Designing a nanobody against a Porphyromonas pyrophosphokinase

The target is 2-amino-4-hydroxy-6-hydroxymethyldihydropteridine pyrophosphokinase from Porphyromonas, possibly just one domain of it.

Target sequence: MNTHHHIVISIGSNYAAETNIPAAMRLLRDSYPTIRFSKPIENAPIDFPYPSGLFTNLTAHFYSSENREEVGRKLKGIELQLGRTYTKPFDGRVAIDLDLIVWNNTILKNVDYSRPYIQSGLQELRINIQTQLNMTKESRSETFFHNKPNNWNCAQAVQKGFQDLTGMTDEAIEEEYRSKGGGRAEGGLCGALYSANRILESKGLQPVSQEFQAHAGGITCRELKGELKFPCNNCVRLAEELVEQRLSESQTID

Starting nanobody, numbered sequentially along the chain: QVQLVESGGGLVQAGGSLRLSCAASGYSISSYDMGWFRQAPGKEREGVAAMSKDDGSTLYADSVKGRFTISRDKGKNTVYLQMDSLKPEDTATYYCAAARQFKPSSSDNHWGQGTQVTVSS

Computed backbone of the complex, before any changes:
Amino acid sequence: MNTHHHIVISIGSNYAAETNIPAAMRLLRDSYPTIRFSKPIENAPIDFPYPSGLFTNLTAHFYSSENREEVGRKLKGIELQLGRTYTKPFDGRVAIDLDLIVWNNTILKNVDYSRPYIQSGLQELRINIQTQLNMTKESRSETFFHNKPNNWNCAQAVQKGFQDLTGMTDEAIEEEYRSKGGGRAEGGLCGALYSANRILESKGLQPVSQEFQAHAGGITCRELKGELKFPCNNCVRLAEELVEQRLSESQTID
Amino acid sequence: QVQLVESGGGLVQAGGSLRLSCAASGYSISSYDMGWFRQAPGKEREGVAAMSKDDGSTLYADSVKGRFTISRDKGKNTVYLQMDSLKPEDTATYYCAAARQFKPSSSDNHWGQGTQVTVSS
């Protein structure tokens, strides 16, 4: 049996929604026969600087054996087919917006996930991410943080969580990252964030310090632990989540 | 690839002015719509100003029209927000953002870290 991924997406439109939403639903059904949709609702735009009327939004979920990159490409293809443009004119029209929100037990976009119209759609569809998670749906990196026998620090824990991706040995992690915990990385940087940036650099991707600061309120251990009382294990979880998001973004076609 | 760094925030008295800067790296600002957003405590983040990548056209929230001006310097790859006649209700964290087209999902836009602006009465 192939493993099927459980996928939750958001669907939105502020332009010709009476045409574009049904068209998107049809194309999505053609690609993913298991798809189920919440009822469309209207809401004011969020984080949207252009002139706009209401958005029509809904949530959908489906199952697929495709990987995240393949699903992302199909969603982007549907957007383009329905006239989504990234060029002229500067008018704020969104014919259709299709976003991956949840992949199996992982919330990919925490801010979007928390929005009322997404939560309402999840409730209508009876999706409960927490009850569908196994008991160990935890940050892989966090499971190594201060765990026996190695007592990995935050920088090492993040490296351990991505070890399969980077190929770094336990010996290398001990030698190179033991000294990067406890605010000892350059500039006092959080060790978890330091490791996240190193992992992304090894893949030719941009660092996530700006996103980390936006979510946690700081980037140094002094700011996070000393001033904000932001727990170090949450730094490890956040760093891991941001690496995963950046990796997912690199798989989209621009 | 895309990095945005805001600066110029601070404490200012009502009626005063501040100029925020957003230095961009990893791309030309001419390739993206640029925007300024703000978030006051307990409120949703709102768009303040935006500038078109295509022709430099600008948009402003009604609450700041006539007081705030977005501009850019292509040579310095920097976008500015000139804030005049500041009011206590302008107190917020201000964010610079870049996108080929802004969309409701803020996770897909490129965001700066934010800079605090506090307007005292």

All structures and binding effects here are computed rather than measured, so they may be mistaken.

The first step, D33S in the binder's CDR1, is predicted to diminish binding. Asp33 hydrogen-bonds to the target's Tyr50 and rests against its Phe90. Serine is shorter and uncharged, so it may fail to reach either ring, but the variant cannot be placed reliably enough to tell. The starting nanobody remains the best design so far.

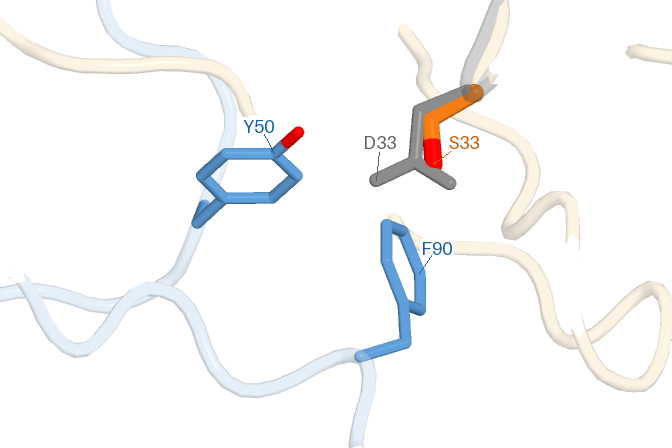
D33S near target Tyr50 and Phe90, laid onto the earlier pose, with the old side chain gray, the new one orange and target residues blue. Each close-up shows one of several predicted models, with close polar atoms joined by dashes; the text counts only contacts that most of the models share.

S106E, in CDR3, underperforms in silico. The binder's Ser106 lies against the target's Asp47 and hydrogen-bonds to it. Glutamate would replace a small hydrogen-bond donor with a negative charge beside another negative charge. Repulsion is plausible, although the variant's binding geometry is uncertain. Ser106 stays.

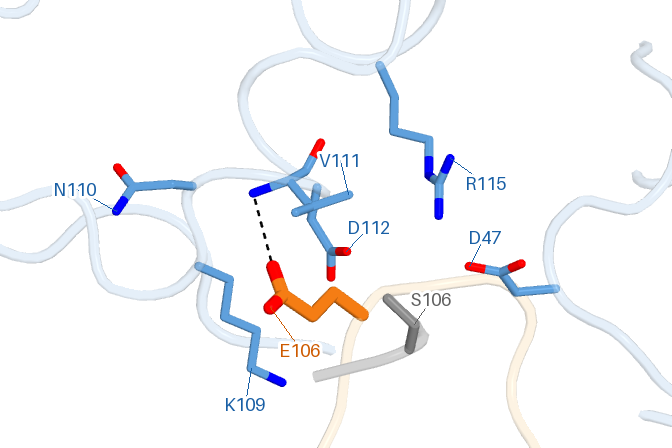
S106E with target Asp47, Lys109, Asn110, Val111, Asp112 and Arg115.

At the same position, S106M is expected to reduce affinity, and it too lacks a dependable pose. Methionine is neutral, so charge cannot explain both results. Both replacements are longer than serine and lack its hydroxyl, which suggests that the spot beside the target's Asp47 suits a small donor. Serine is kept.

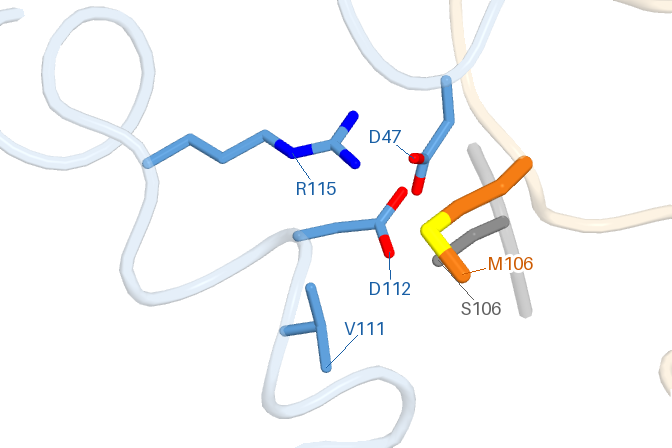
S106M laid onto the earlier pose, with target Asp47, Val111, Asp112 and Arg115.

L59I, in CDR2, is predicted to boost binding. Leu59 touches the target's Tyr50, Pro51 and Phe90, whereas Ile59 touches Pro49, Tyr50 and Phe90. Isoleucine is similarly hydrophobic but branches closer to the backbone, a shape that may fit these rings better. The gain comes even though the binder's Phe102 loses its backbone hydrogen bond to the target's Tyr50. The L59I variant becomes the best design so far.

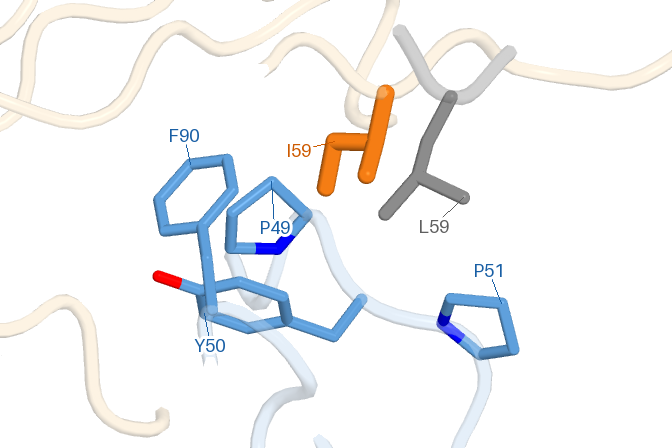
L59I with target Pro49, Tyr50, Pro51 and Phe90.

With D33M, the design underperforms in silico. In the L59I background, the binder's Asp33 still leans on the target's Phe90 but no longer shows the bond to Tyr50. Methionine often sits well against aromatic rings, yet here no reliable binding arrangement emerges. Since a smaller residue also fared worse, aspartate's particular shape or charge may matter, and it is retained.

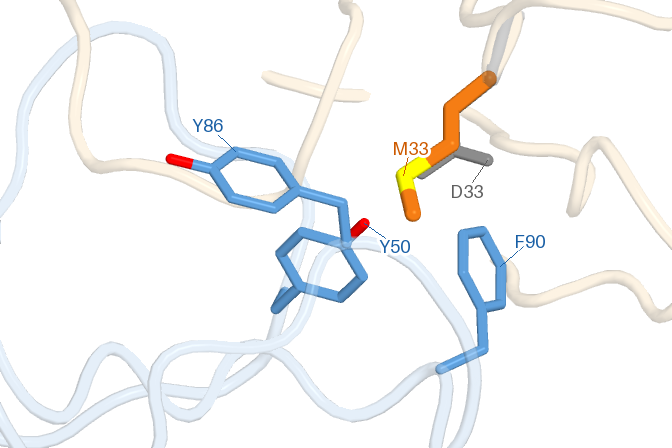
D33M laid onto the earlier pose, with target Tyr50, Tyr86 and Phe90.

A50V+F102Y is predicted to diminish binding sharply. In CDR2, Ala50 touches the target's Pro49 and Phe90, while Phe102 in CDR3 lies against its Pro49 and Tyr50. Valine adds bulk near the backbone and tyrosine adds a polar hydroxyl, so either could disturb this largely nonpolar patch. With an uncertain pose and both mutations made together, neither can be singled out. The pair is dropped.

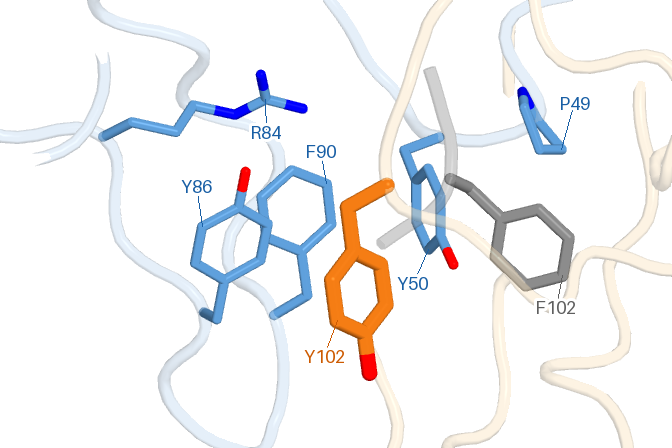
F102Y with target Pro49, Tyr50, Arg84, Tyr86 and Phe90.

P104Y, in CDR3, is expected to reduce affinity. The binder's Pro104 nestles against the target's Phe48 and Phe55. Tyrosine keeps Phe55, reaches the target's Asp97 and Tyr117, and hydrogen-bonds to its Ser10. However, it gives up Phe48, and the binder's Ser107 loses touch with the target's Lys109. The new contacts apparently do not repay those losses, so proline stays.

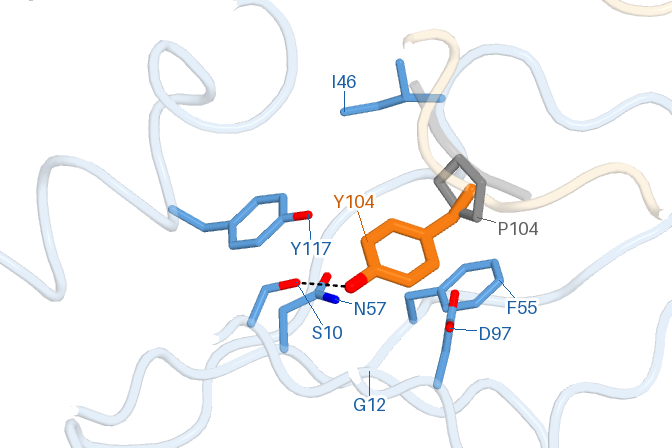
P104Y with the old binder laid onto the new pose, showing target Ser10, Gly12, Ile46, Phe55, Asn57, Asp97 and Tyr117.

P104L likewise underperforms in silico. Leucine touches the target's Phe55 and Asp97, and its backbone hydrogen-bonds to Asp97 and Arg115. Elsewhere, the binder's Gln101 loses its bond to the target's Arg84, while a potentially repulsive approach between binder Asp108 and target Asp99 disappears. Both replacements for Pro104 forfeit the target's Phe48 and remove the ring that restrains the backbone. Proline probably supplies both fit and loop shape, and it is kept.

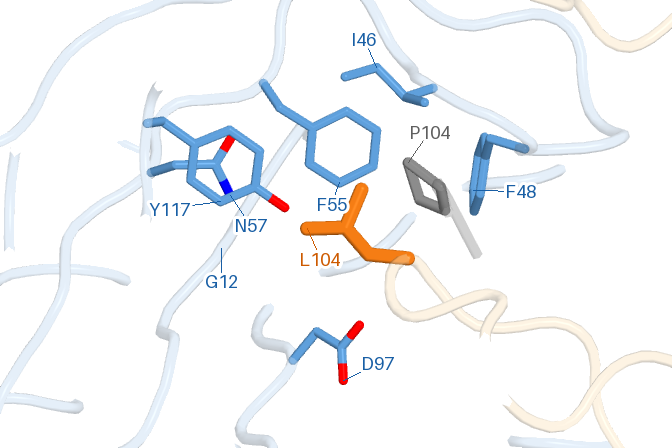
P104L with target Gly12, Ile46, Phe48, Phe55, Asn57, Asp97 and Tyr117.

For D33L, the expected result is a large reduction in affinity. Leucine branches like aspartate but is bulkier and nonpolar, and the variant has no trustworthy pose. Serine, methionine and leucine all fall short, perhaps because each removes the carboxylate. The contact between the binder's Asp33 and the target's Phe90 does not by itself explain this sensitivity. Aspartate remains.

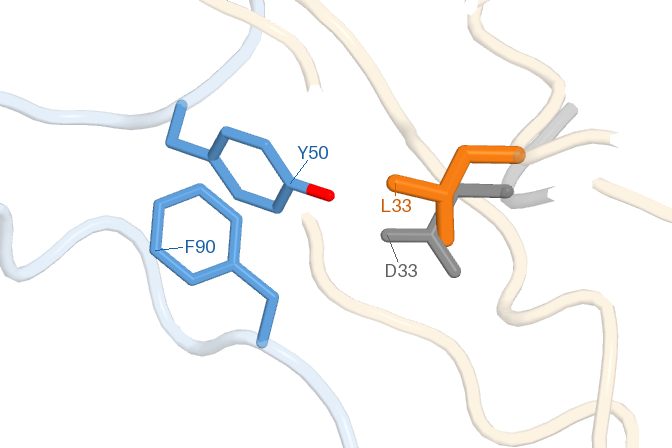
D33L with target Tyr50 and Phe90.

D55W+T58I, both in CDR2, is predicted to diminish binding. The binder's Asp55 only grazes the target's Lys88, and its Thr58 just brushes the target's Phe90. The pair makes this edge more hydrophobic and removes a negative charge near a lysine. That could be costly, but the variant's placement is doubtful and the mutations are not tested separately. Neither is carried forward.

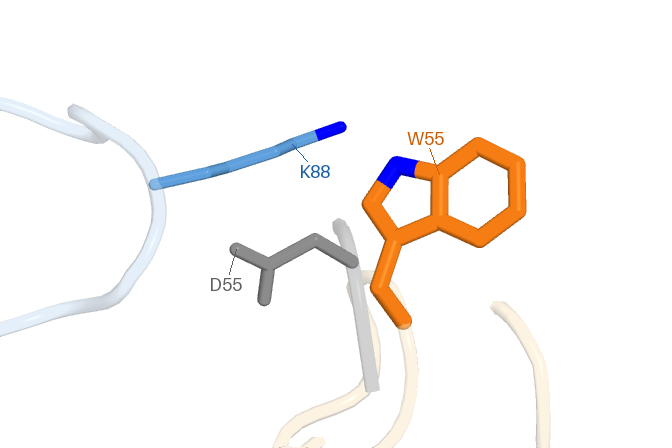
D55W with target Lys88.

Q101F+N109Y, both in CDR3, outperforms the best design so far in silico. Gln101 hydrogen-bonds to the target's Arg84 and the backbone of its Thr85, and touches its Tyr86. Phe101 gives up the hydrogen bonds and sets an aromatic ring against Tyr86. The binder's Asn109 has no lasting target contact, whereas Tyr109 reaches the target's Asp47, resting on it and hydrogen-bonding to its backbone.

The rest of the loop also adjusts. The binder's Pro104 gains contact with the target's Val94 and Asp97, its Ser106 forms a backbone hydrogen bond to the target's Asp112, and its Asp108 is no longer close to the target's like-charged Asp99. The benefit may be spread across CDR3 and cannot be assigned to one mutation. Both join L59I in the best design so far.

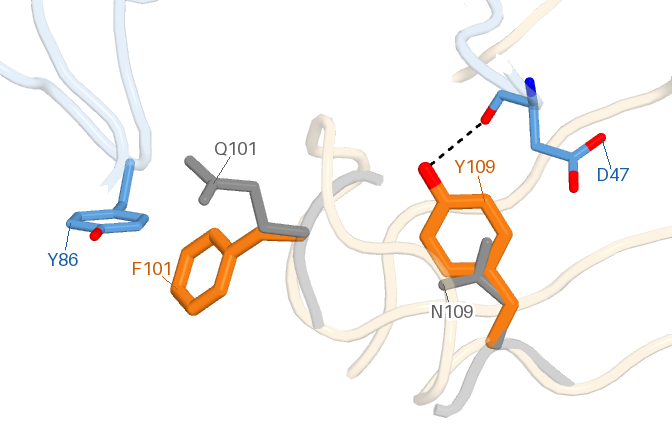
Q101F+N109Y with target Asp47 and Tyr86, the old binder laid onto the new pose.

Y27W, in CDR1, leaves predicted binding essentially unchanged. Neither tyrosine nor tryptophan at this binder position holds a persistent contact with the target, so the larger ring seems to have nothing to work on. The mutation is not adopted.

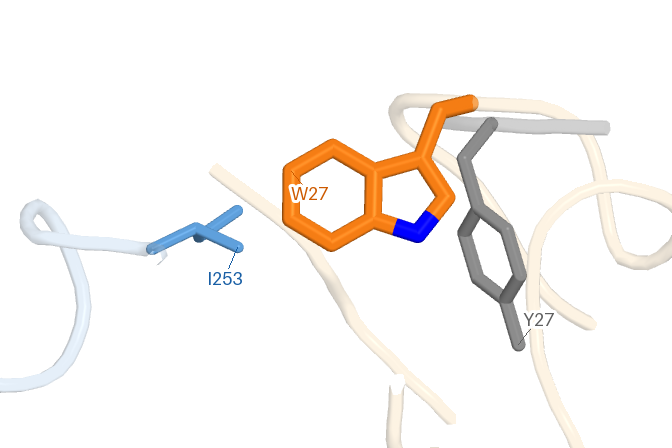
Y27W with target Ile253.

S52W, in CDR2, is expected to reduce affinity greatly. The small Ser52 sits against the target's Phe90. Tryptophan instead touches the target's Tyr50 and Lys88, and the whole binder shifts. Its Ala50 and Ile59 lose Phe90, and its Ser106 loses the backbone bond to the target's Asp112. The large ring probably cannot fit without displacing the nanobody, with effects that reach CDR3. Ser52 stays.

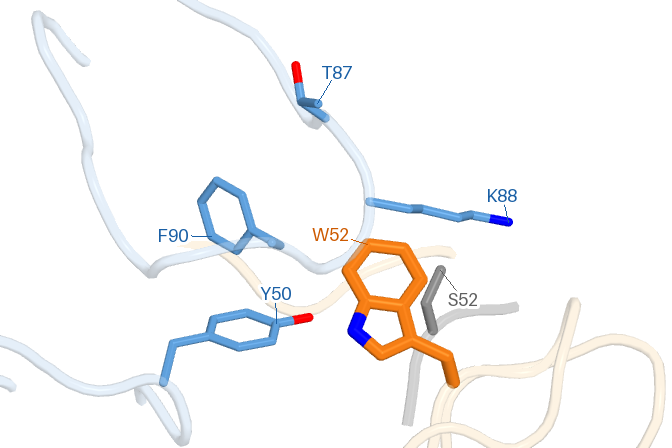
S52W with target Tyr50, Thr87, Lys88 and Phe90.

R100H, in CDR3, performs about the same in silico as the best design so far. Arg100 forms a salt bridge with Asp254 at the target's C-terminus. The shorter, mostly neutral histidine keeps no regular target contact, and the backbone bond between binder Ser106 and target Asp112 also goes. These interactions seem to contribute little here, in the salt bridge's case perhaps because chain ends tend to be mobile and exposed to water. Arg100 is retained.

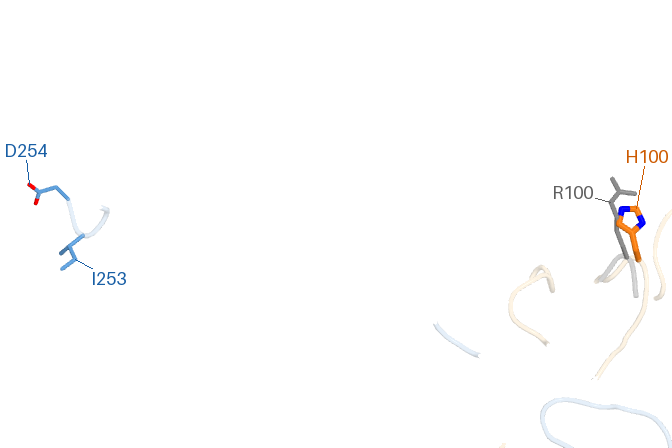
R100H with target Ile253 and Asp254.

A50R, in CDR2, is expected to enhance affinity. Ala50 touches the target's Pro49 and Phe90, while Arg50 lies along Pro49 and Tyr50. Arginine's flexible chain and flat end can cover such rings without forming a salt bridge. This also shows that added size alone is unlikely to explain the result for A50V+F102Y.

The binder's framework engages further: Glu44 meets the target's Ile46 and Pro116, and Arg45 forms a backbone-to-backbone hydrogen bond with the target's Asp47. In exchange, the binder's Ser52 and Ile59 leave the target's Phe90, and its Lys103 loses a salt bridge to the target's Asp99. Closer seating along the target's loop from Ile46 to Tyr50 may outweigh these losses. A50R is kept.

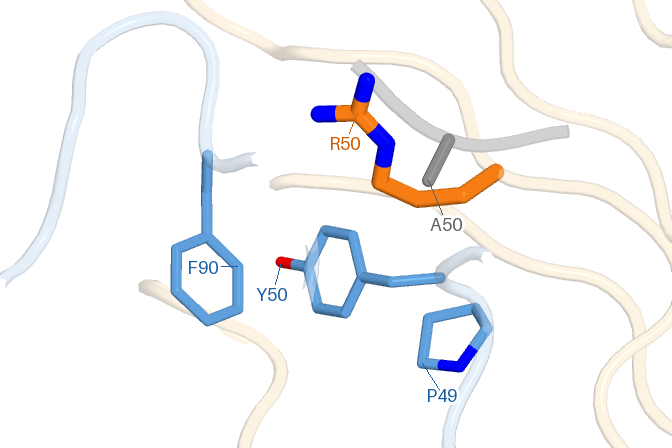
A50R with target Pro49, Tyr50 and Phe90.

The best design overall carries A50R+L59I+Q101F+N109Y. It far outperforms the starting nanobody in silico, and its interface is predicted with confidence.

Final sequence: QVQLVESGGGLVQAGGSLRLSCAASGYSISSYDMGWFRQAPGKEREGVARMSKDDGSTIYADSVKGRFTISRDKGKNTVYLQMDSLKPEDTATYYCAAARFFKPSSSDYHWGQGTQVTVSS

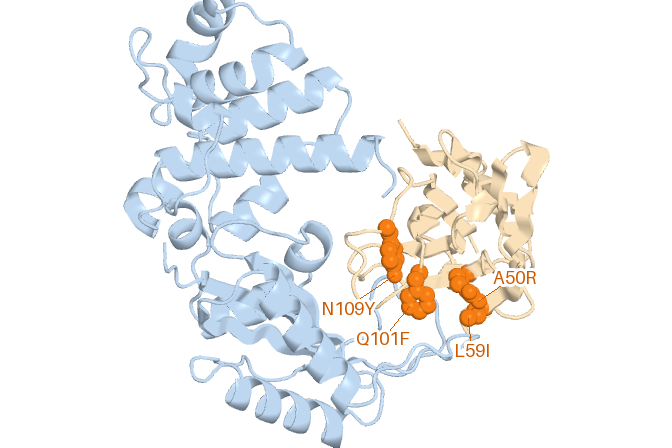
The final complex, with the target pale blue, the binder pale orange and side chains that differ from the start as orange spheres.

The predictions favor a binder that wraps the target's loop from Ile46 to Pro51. The target's Asp47 is a hub, taking a salt bridge from binder Arg45, hydrogen bonds from Ser106 and Tyr109, and close contact from Phe37 and Trp111. The target's rings from Pro49 to Pro51 suit nonpolar or flat surfaces, supplied by binder Phe37, Arg50, Ile59 and Phe102. The target's Tyr86 and Phe90 accommodate an aromatic ring at binder position 101, though Phe101 is tested only together with Tyr109.

Within CDR3, the predictions favor a compact proline at 104 against the target's Phe48 and Phe55. Small hydroxyl-bearing residues follow, with binder Ser105, Ser106 and Ser107 hydrogen-bonding among the target's Asp47, Lys109, Val111, Asp112 and Arg115. Aspartate is preferred at binder position 33, for reasons the contacts leave unclear.

The predictions disfavor a bulky ring at binder position 52, long side chains at 106, larger replacements for Pro104, and the pairs A50V+F102Y and D55W+T58I. The swaps at binder positions 27 and 100 make little difference. On this target, modelled binding benefits most from mutations that extend contact with the loop around Asp47 and Tyr50 while leaving the proline and serines of CDR3 in place.